Nanobody mutations against a YCII-related protein

The target is a YCII-related domain-containing protein from Sphingomonadales. Its site combines a helical surface with a neighbouring strand, and the binder is a nanobody of 126 residues.

Target sequence: MLIISLTYVAPVEGVDALLDEHVRWLKRGHEAGHFIAWGRKVPRTGGVIFAHGDRAAVEALASTDPFVANGVAEVEVIEFVPTFAAEGLERLTQ

Starting nanobody: EVQLVESGGGLVQPGGSLRLSCAASGRTSNTVYMAWYRQAPGKGRELVAGITVNGLINYADSVKGRFTISRDNAKNTLYLQMNSLRPEDTAVYYCAASVAVPLDSESRVRLTIGYWGQGTLVTVSS

Predicted starting complex, target first:
């Protein structure tokens, strides 16, 4: 499992200008079987994506995010091995 | 360190074609994404096209269908084939490389544009 952590480095107006492209990118990643869940950080300083896939493939996919590619967000990628998941979330431990 | 050297810029008439090259040298093993950016006079730098280490490609909407990005891994060279050029494509074109930088552990990396070329000028004018 991987976590993609996005941190905005541009004013929110610049981020919002790319939001539609970013959401389409998220949906394509989900349809391809990579992105499982995503959300906005609190406070609104970025976002988090939970992903399946090979580490190198997920790092490459993260680089194609319109936010990252256009320089409005920095991205960190974390790999972890899920050892437990709650009932109904068994897919996370696959 | 990675060094990036662009070539292939020049003056071309509208409707014409150019092929840009970016030769990469040095330690390229942590490069995850290479891309072409452009900067027109009085404007910010914008993404044109990029290619990931595993071959995923993205284009700016303004160049889709006209530009093609590719790379030759044996030569460590990134290419941008620019067809059907328009005056609004006039800009300095930069090659850039994004790298995965390990943070306090190898389980966590930052992806950043770590390297830029010096740029090559493309002028589209009748």
């Amino acid at each position: 499992m991987l976590i993609i952590s996005l941190t905005y480095v541009a004013p929110v107006e610049g981020v919002d200008a790319l939001l539609d492209e970013h959401v389409r990118w998220l949906k394509r990643g989900h349809e391809a079987g990579h992105f499982i869940a995503w959300g906005r950080k609190v406070p609104r300083t970025g976002g988090v994506i939970f992903a399946h896939g090979d580490r190198a493939a997920v790092e490459a996919l993260a680089s194609t995010d319109p936010f990252v590619a256009n320089g409005v967000a920095e991205v960190e990628v974390i790999e972890f091995v899920p050892t437990f998941a709650a009932e109904g979330l068994e897919r996370l431990t696959q | 360190e990675v060094q990036l050297v662009e070539s292939g810029g020049g003056l071309v008439q509208p409707g014409g074609s150019l092929r840009l090259s970016c030769a990469a040298s040095g330690r390229t093993s942590n490069t995850v994404y290479m891309a072409w950016y452009r900067q027109a006079p009085g404007k910010g730098r914008e993404l044109v096209a990029g290619i990931t280490v595993n071959g995923l490609i993205n284009y700016a909407d303004s160049v889709k269908g006209r530009f093609t990005i590719s790379r030759d891994n044996a030569k460590n060279t990134l290419y941008l084939q620019m067809n059907s050029l328009r005056p609004e494509d006039t800009a300095v074109y930069y090659c850039a490389a994004s790298v995965a930088v390990p943070l306090d552990s190898e389980s966590r990396v930052r992806l950043t544009i770590g390297y830029w070329g010096q740029g090559t000028l493309v002028t589209v004018s009748s």

The helical part of the site lies between target Arg55 and Ala69, and the strand runs from Glu74 to Ile78. Numbering is sequential along each chain and follows no antibody scheme. Every structure here is computed, as is every verdict on binding, and nothing is measured. Each mutant is made from the best design so far, called the template.

How does changing binder Tyr33 to Arg, in CDR1, affect affinity? The mutant is predicted to far outperform the start, and it becomes the template. Both side chains rest against target Ser63 and Thr64. Elsewhere, binder Arg108 gains a salt bridge to target Glu76, and binder Leu111 reaches target Ser63. Added positive charge may suit a site with several glutamates.

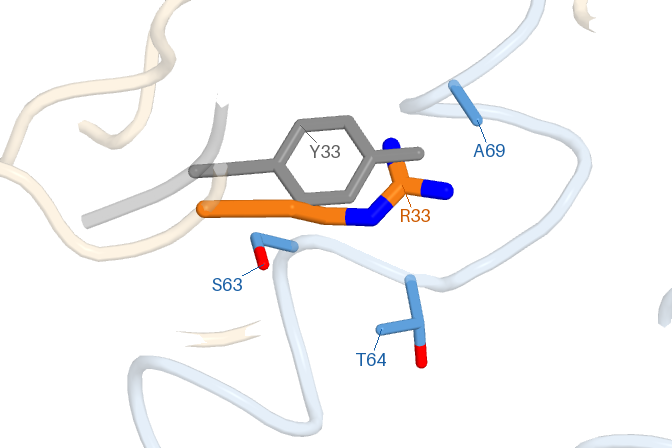
Tyr33 to Arg beside target Ser63, Thr64 and Ala69, with the old side chain gray, the new one orange and target residues blue. The close-ups each come from a single predicted structure, whose polar contacts are dashed; the text counts only contacts that most of the models share.

Is changing Val109 to Trp and Arg110 to Asn, in CDR3, bad news? Yes, predicted binding suffers badly. In the template, Val109 lies against target Glu59 and pairs its backbone with target Val77, while Arg110 forms a salt bridge with target Glu76. The mutant cannot be placed reliably. Added bulk or lost charge could be responsible.

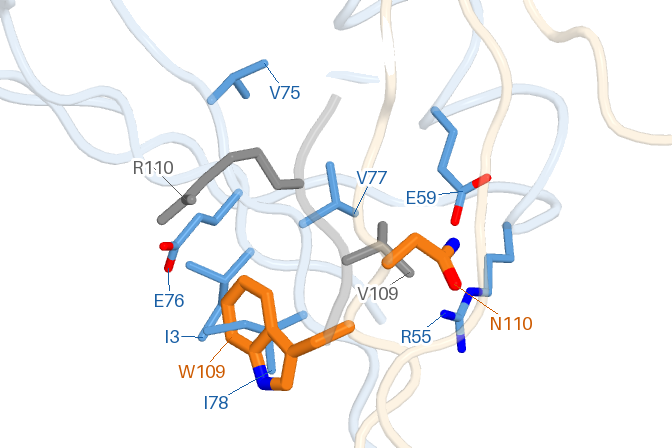
Val109 to Trp and Arg110 to Asn, overlaid on the template pose near target Glu59, Glu76 and Val77.

Does Leu111 to Ile, also in CDR3, bring stronger binding? Yes, stronger binding is predicted, and the mutation is kept. Isoleucine retains the backbone hydrogen bond to target Val75 and contact with target Glu59, Ser63 and Val75, but gives up Ala62 and Val77. Branching close to the backbone may favor the extended shape needed for strand pairing.

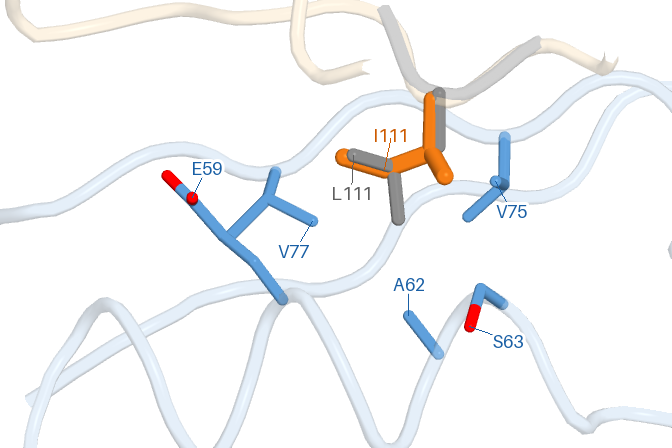
Leu111 to Ile among target Glu59, Ala62, Ser63, Val75 and Val77.

Does Leu56 to Ile, in CDR2, make a stronger binder or a weaker one? Neither; computed binding is equivalent, and the template stays. Leucine grazes target Leu61, and isoleucine grazes Thr64 as well, contacts probably too light to matter.

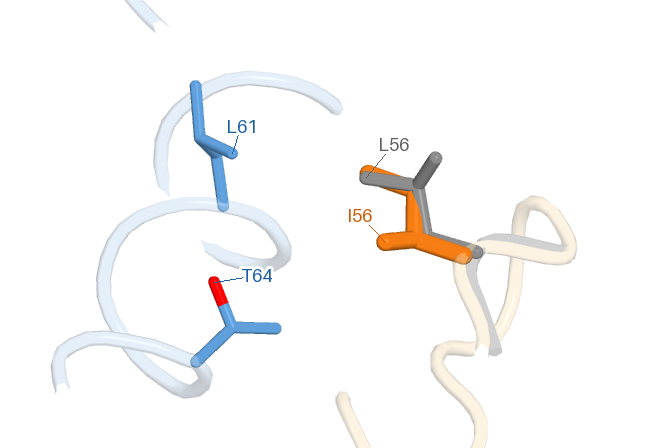
Leu56 to Ile near target Leu61 and Thr64.

How does the mutant taking binder Arg33 to Gly compare with the template? Its predicted affinity falls far short. Without a side chain, the position loses its hold on target Ser63 and Thr64. The hydrogen bond from binder Tyr37 to the target Ala69 backbone also goes, as does the salt bridge from binder Arg110 to target Glu76. New packing by binder Val32 and Tyr37 apparently cannot compensate.

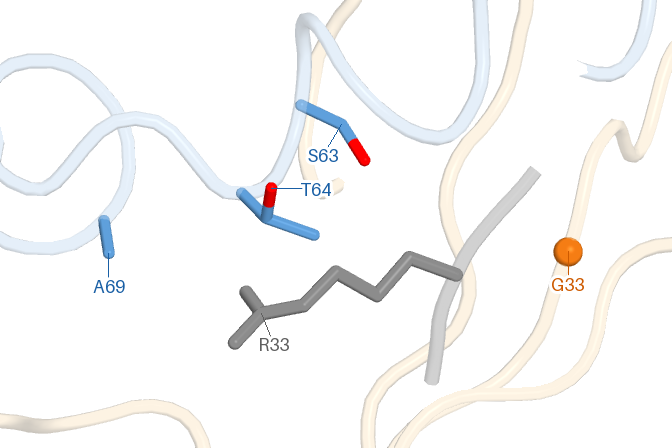
Arg33 to Gly beside target Ser63, Thr64 and Ala69.

Is trimming binder Ile111 to Val bad news? No, the prediction is neutral, and isoleucine stays. Valine meets the same target residues, Glu59, Ser63 and Val75, and keeps the backbone bond. Since it branches as isoleucine does, shape may matter more here than length.

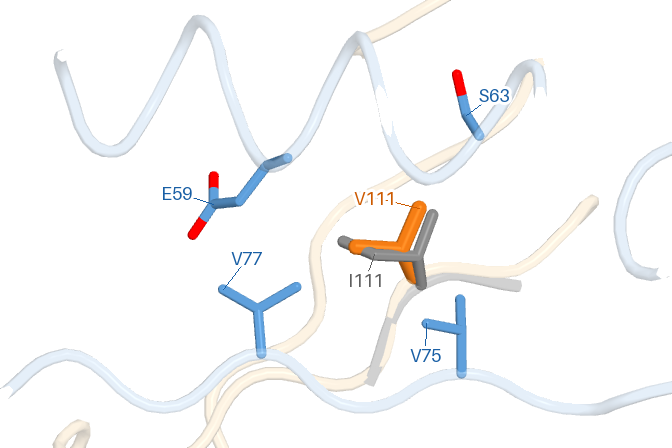
Ile111 to Val among target Glu59, Ser63, Val75 and Val77.

Do Ser107 to Ile and Val109 to Pro, together in CDR3, strengthen binding? No, modelled binding weakens sharply, and no dependable complex emerges. The original residues make backbone hydrogen bonds with target Glu79 and Val77, respectively. Proline lacks an amide hydrogen and could disrupt this pairing, though its effect cannot be separated from the isoleucine's.

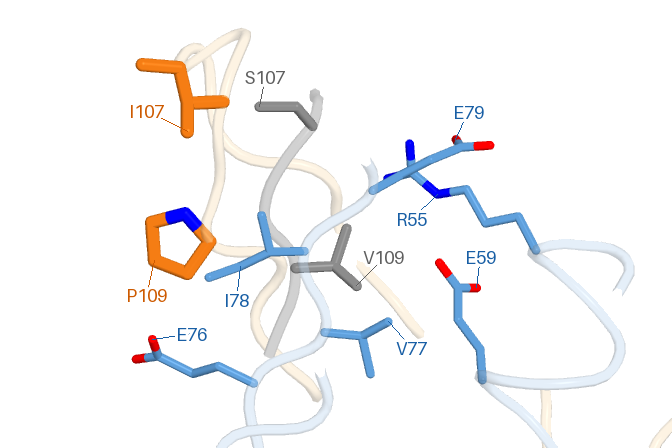
Ser107 to Ile and Val109 to Pro, overlaid on the template pose near target Val77, Ile78 and Glu79.

Which better describes Val32 to Met, in CDR1: stronger or weaker? Much weaker, by prediction. Valine only skims target Glu59, Ala60 and Ser63, and the mutant's placement is uncertain. There may be too little room beside the helix for a longer side chain.

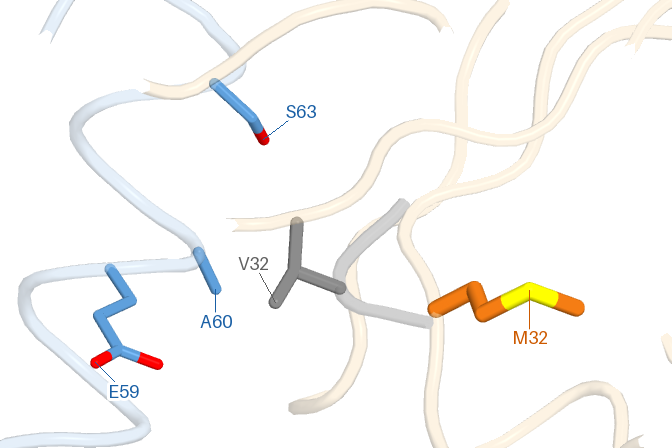
Val32 to Met, overlaid on the template pose near target Glu59, Ala60 and Ser63.

How does Thr52 to His, in CDR2, measure up? It falls well below the template in computed affinity. Threonine sits against target Ala60, whereas the mutant finds no convincing bound arrangement. The larger ring plausibly crowds the helix.

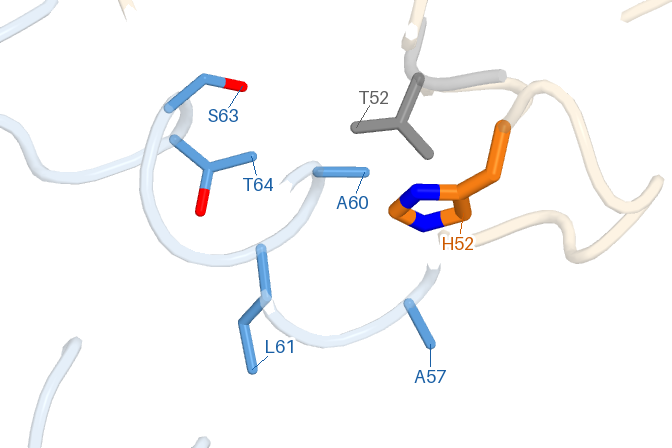
Thr52 to His near target Ala57, Ala60 and Leu61.

Is changing binder Arg33 to Phe bad for binding? Yes, it is expected to suffer greatly. The ring still lies against target Ser63 and Thr64, so the contacts do not explain the drop. As with tyrosine, the absence of arginine's charge may matter.

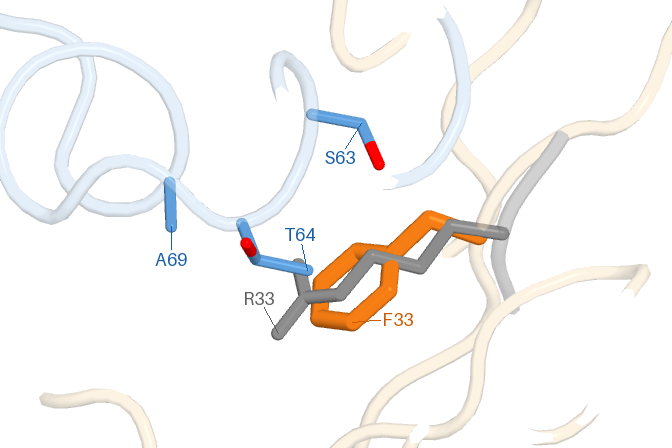
Arg33 to Phe beside target Ser63, Thr64 and Ala69.

Do Val32 to Gln in CDR1 and Leu103 to Asn in CDR3 tighten binding? No, predicted binding is far weaker. Glutamine turns a glancing contact into a hydrogen bond with the target Ala60 backbone, but asparagine loses leucine's contact with target Glu76. Binder Arg108 and Arg110 also lose their salt bridges to that glutamate. Those losses probably outweigh the new bond, although neither mutation can be singled out.

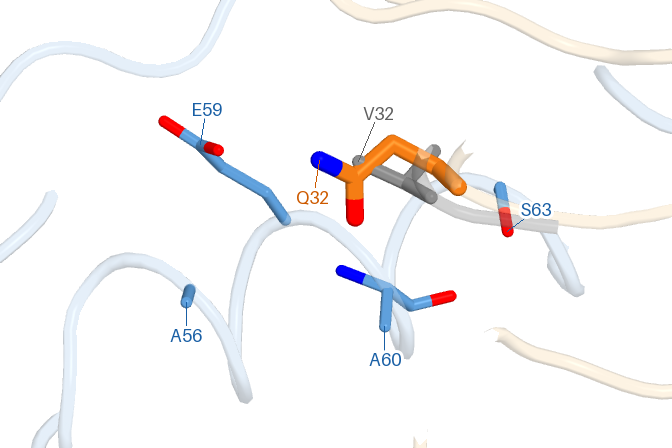
Val32 to Gln near target Ala56, Glu59, Ala60 and Ser63.

Is the nanobody stronger or weaker after changing its Val109 to Tyr? Neither; it is predicted to bind about equally, so valine stays. The backbone bond to target Val77 survives while side-chain contact shifts from target Glu59 to Arg55. Binder Arg33 gains a hydrogen bond to the target Ser63 backbone, and binder Glu106 loses its backbone bond to target Arg55. Such gains and losses may cancel.

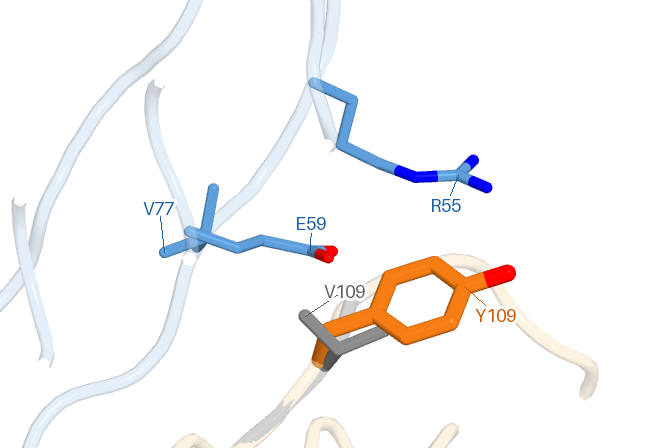
Val109 to Tyr near target Arg55, Glu59 and Val77.

How does the affinity compare when binder Arg110 changes to Glu? It is predicted to fall far short of the template's, with no trustworthy placement on the target. A negative charge replaces the positive partner of target Glu76, probably turning attraction into repulsion.

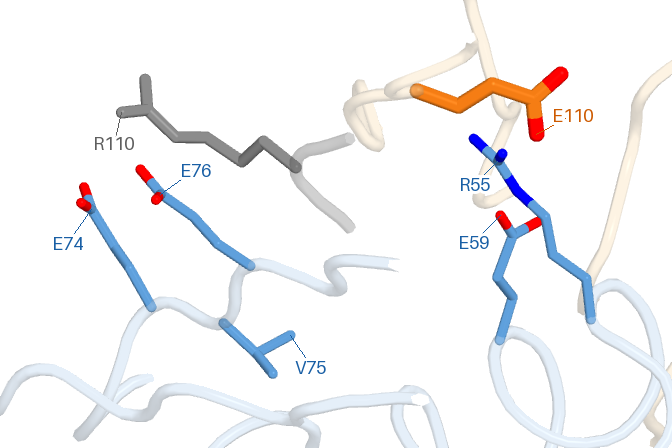
Arg110 to Glu, overlaid on the template pose near target Glu74, Val75 and Glu76.

Is changing binder Val109 to Leu bad news? Yes, computed binding suffers. Leucine keeps the backbone bond to target Val77 and the contact with Glu59, and it also reaches Arg55. These contacts leave the decline unexplained, and size alone cannot account for it, since tyrosine is tolerated.

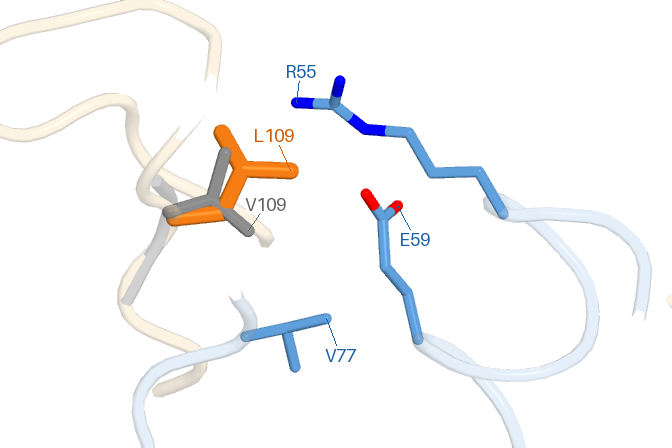
Val109 to Leu near target Arg55, Glu59 and Val77.

Does taking binder Arg33 to Leu bring stronger binding? No, modelled binding weakens greatly. Leucine touches target Ser63 but loses Thr64, and binder Asp61 comes near the similarly charged target Glu21. A shorter, uncharged side chain seems a poor substitute on this polar patch.

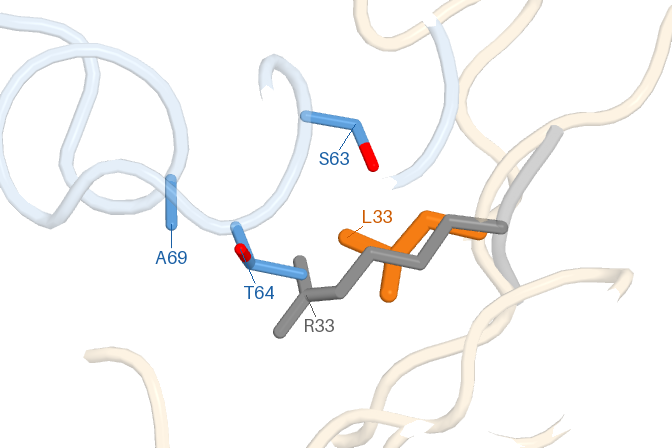
Arg33 to Leu beside target Ser63, Thr64 and Ala69.

Do Ala100 to Ser and Glu106 to Gly, both in CDR3, give a stronger binder or a weaker one? A stronger one is predicted, and it becomes the template. Where alanine only brushes target Glu59, serine hydrogen-bonds to it. Glycine loses the backbone bond to target Arg55, and binder Leu103 loses contact with target Glu76. The new hydroxyl may help, as may shedding a negative charge near an acidic site, but their contributions cannot be separated.

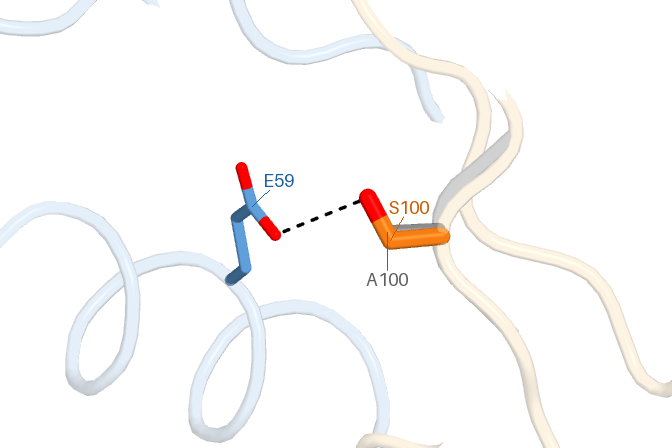
Ala100 to Ser beside target Glu59.

How does changing binder Leu56 to Ile compare with this new template? The predicted affinities match closely, and leucine stays. Faint contact with target Leu61 persists while that with Thr64 disappears, again suggesting a peripheral position.

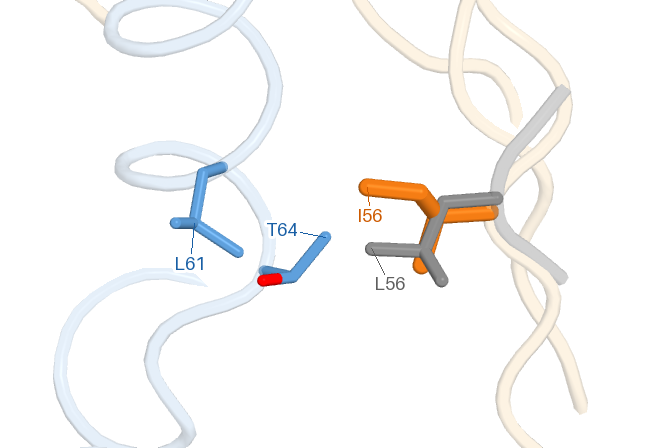
Leu56 to Ile near target Leu61 and Thr64.

The best design overall carries Tyr33 to Arg, Ala100 to Ser, Glu106 to Gly and Leu111 to Ile. Its interface is modelled with confidence, and it is predicted to bind far better than the start.

Final nanobody: EVQLVESGGGLVQPGGSLRLSCAASGRTSNTVRMAWYRQAPGKGRELVAGITVNGLINYADSVKGRFTISRDNAKNTLYLQMNSLRPEDTAVYYCAASVSVPLDSGSRVRITIGYWGQGTLVTVSS

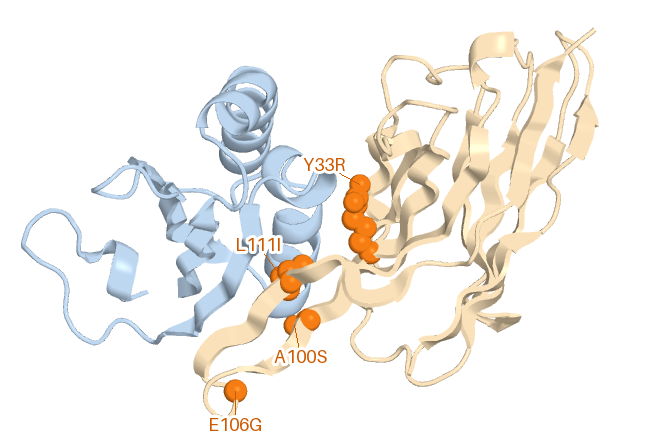
The final complex, with the target pale blue, the binder pale orange and side chains that differ from the start as orange spheres.

What does this target want from a binder? Along its strand, the predictions favor a CDR3 whose residues 109 and 111 pair backbone to backbone with target Val77 and Val75. Valine or tyrosine serves at binder position 109, and isoleucine or valine at 111, while binder Arg108 and Arg110 supply positive charge to target Glu76.

On the helical surface, the predictions favor binder Arg33 against target Ser63 and Thr64, and compact residues such as binder Val32 and Thr52 near target Ala60, with framework Tyr37 bonding to the target Ala69 backbone. They also favor binder Ser100, facing target Glu59, in combination with binder Gly106. The binder changes they discourage are glycine, leucine or an aromatic ring at 33, larger side chains at 32 and 52, leucine at 109 or 111, negative charge at 110, and probably proline within the paired strand.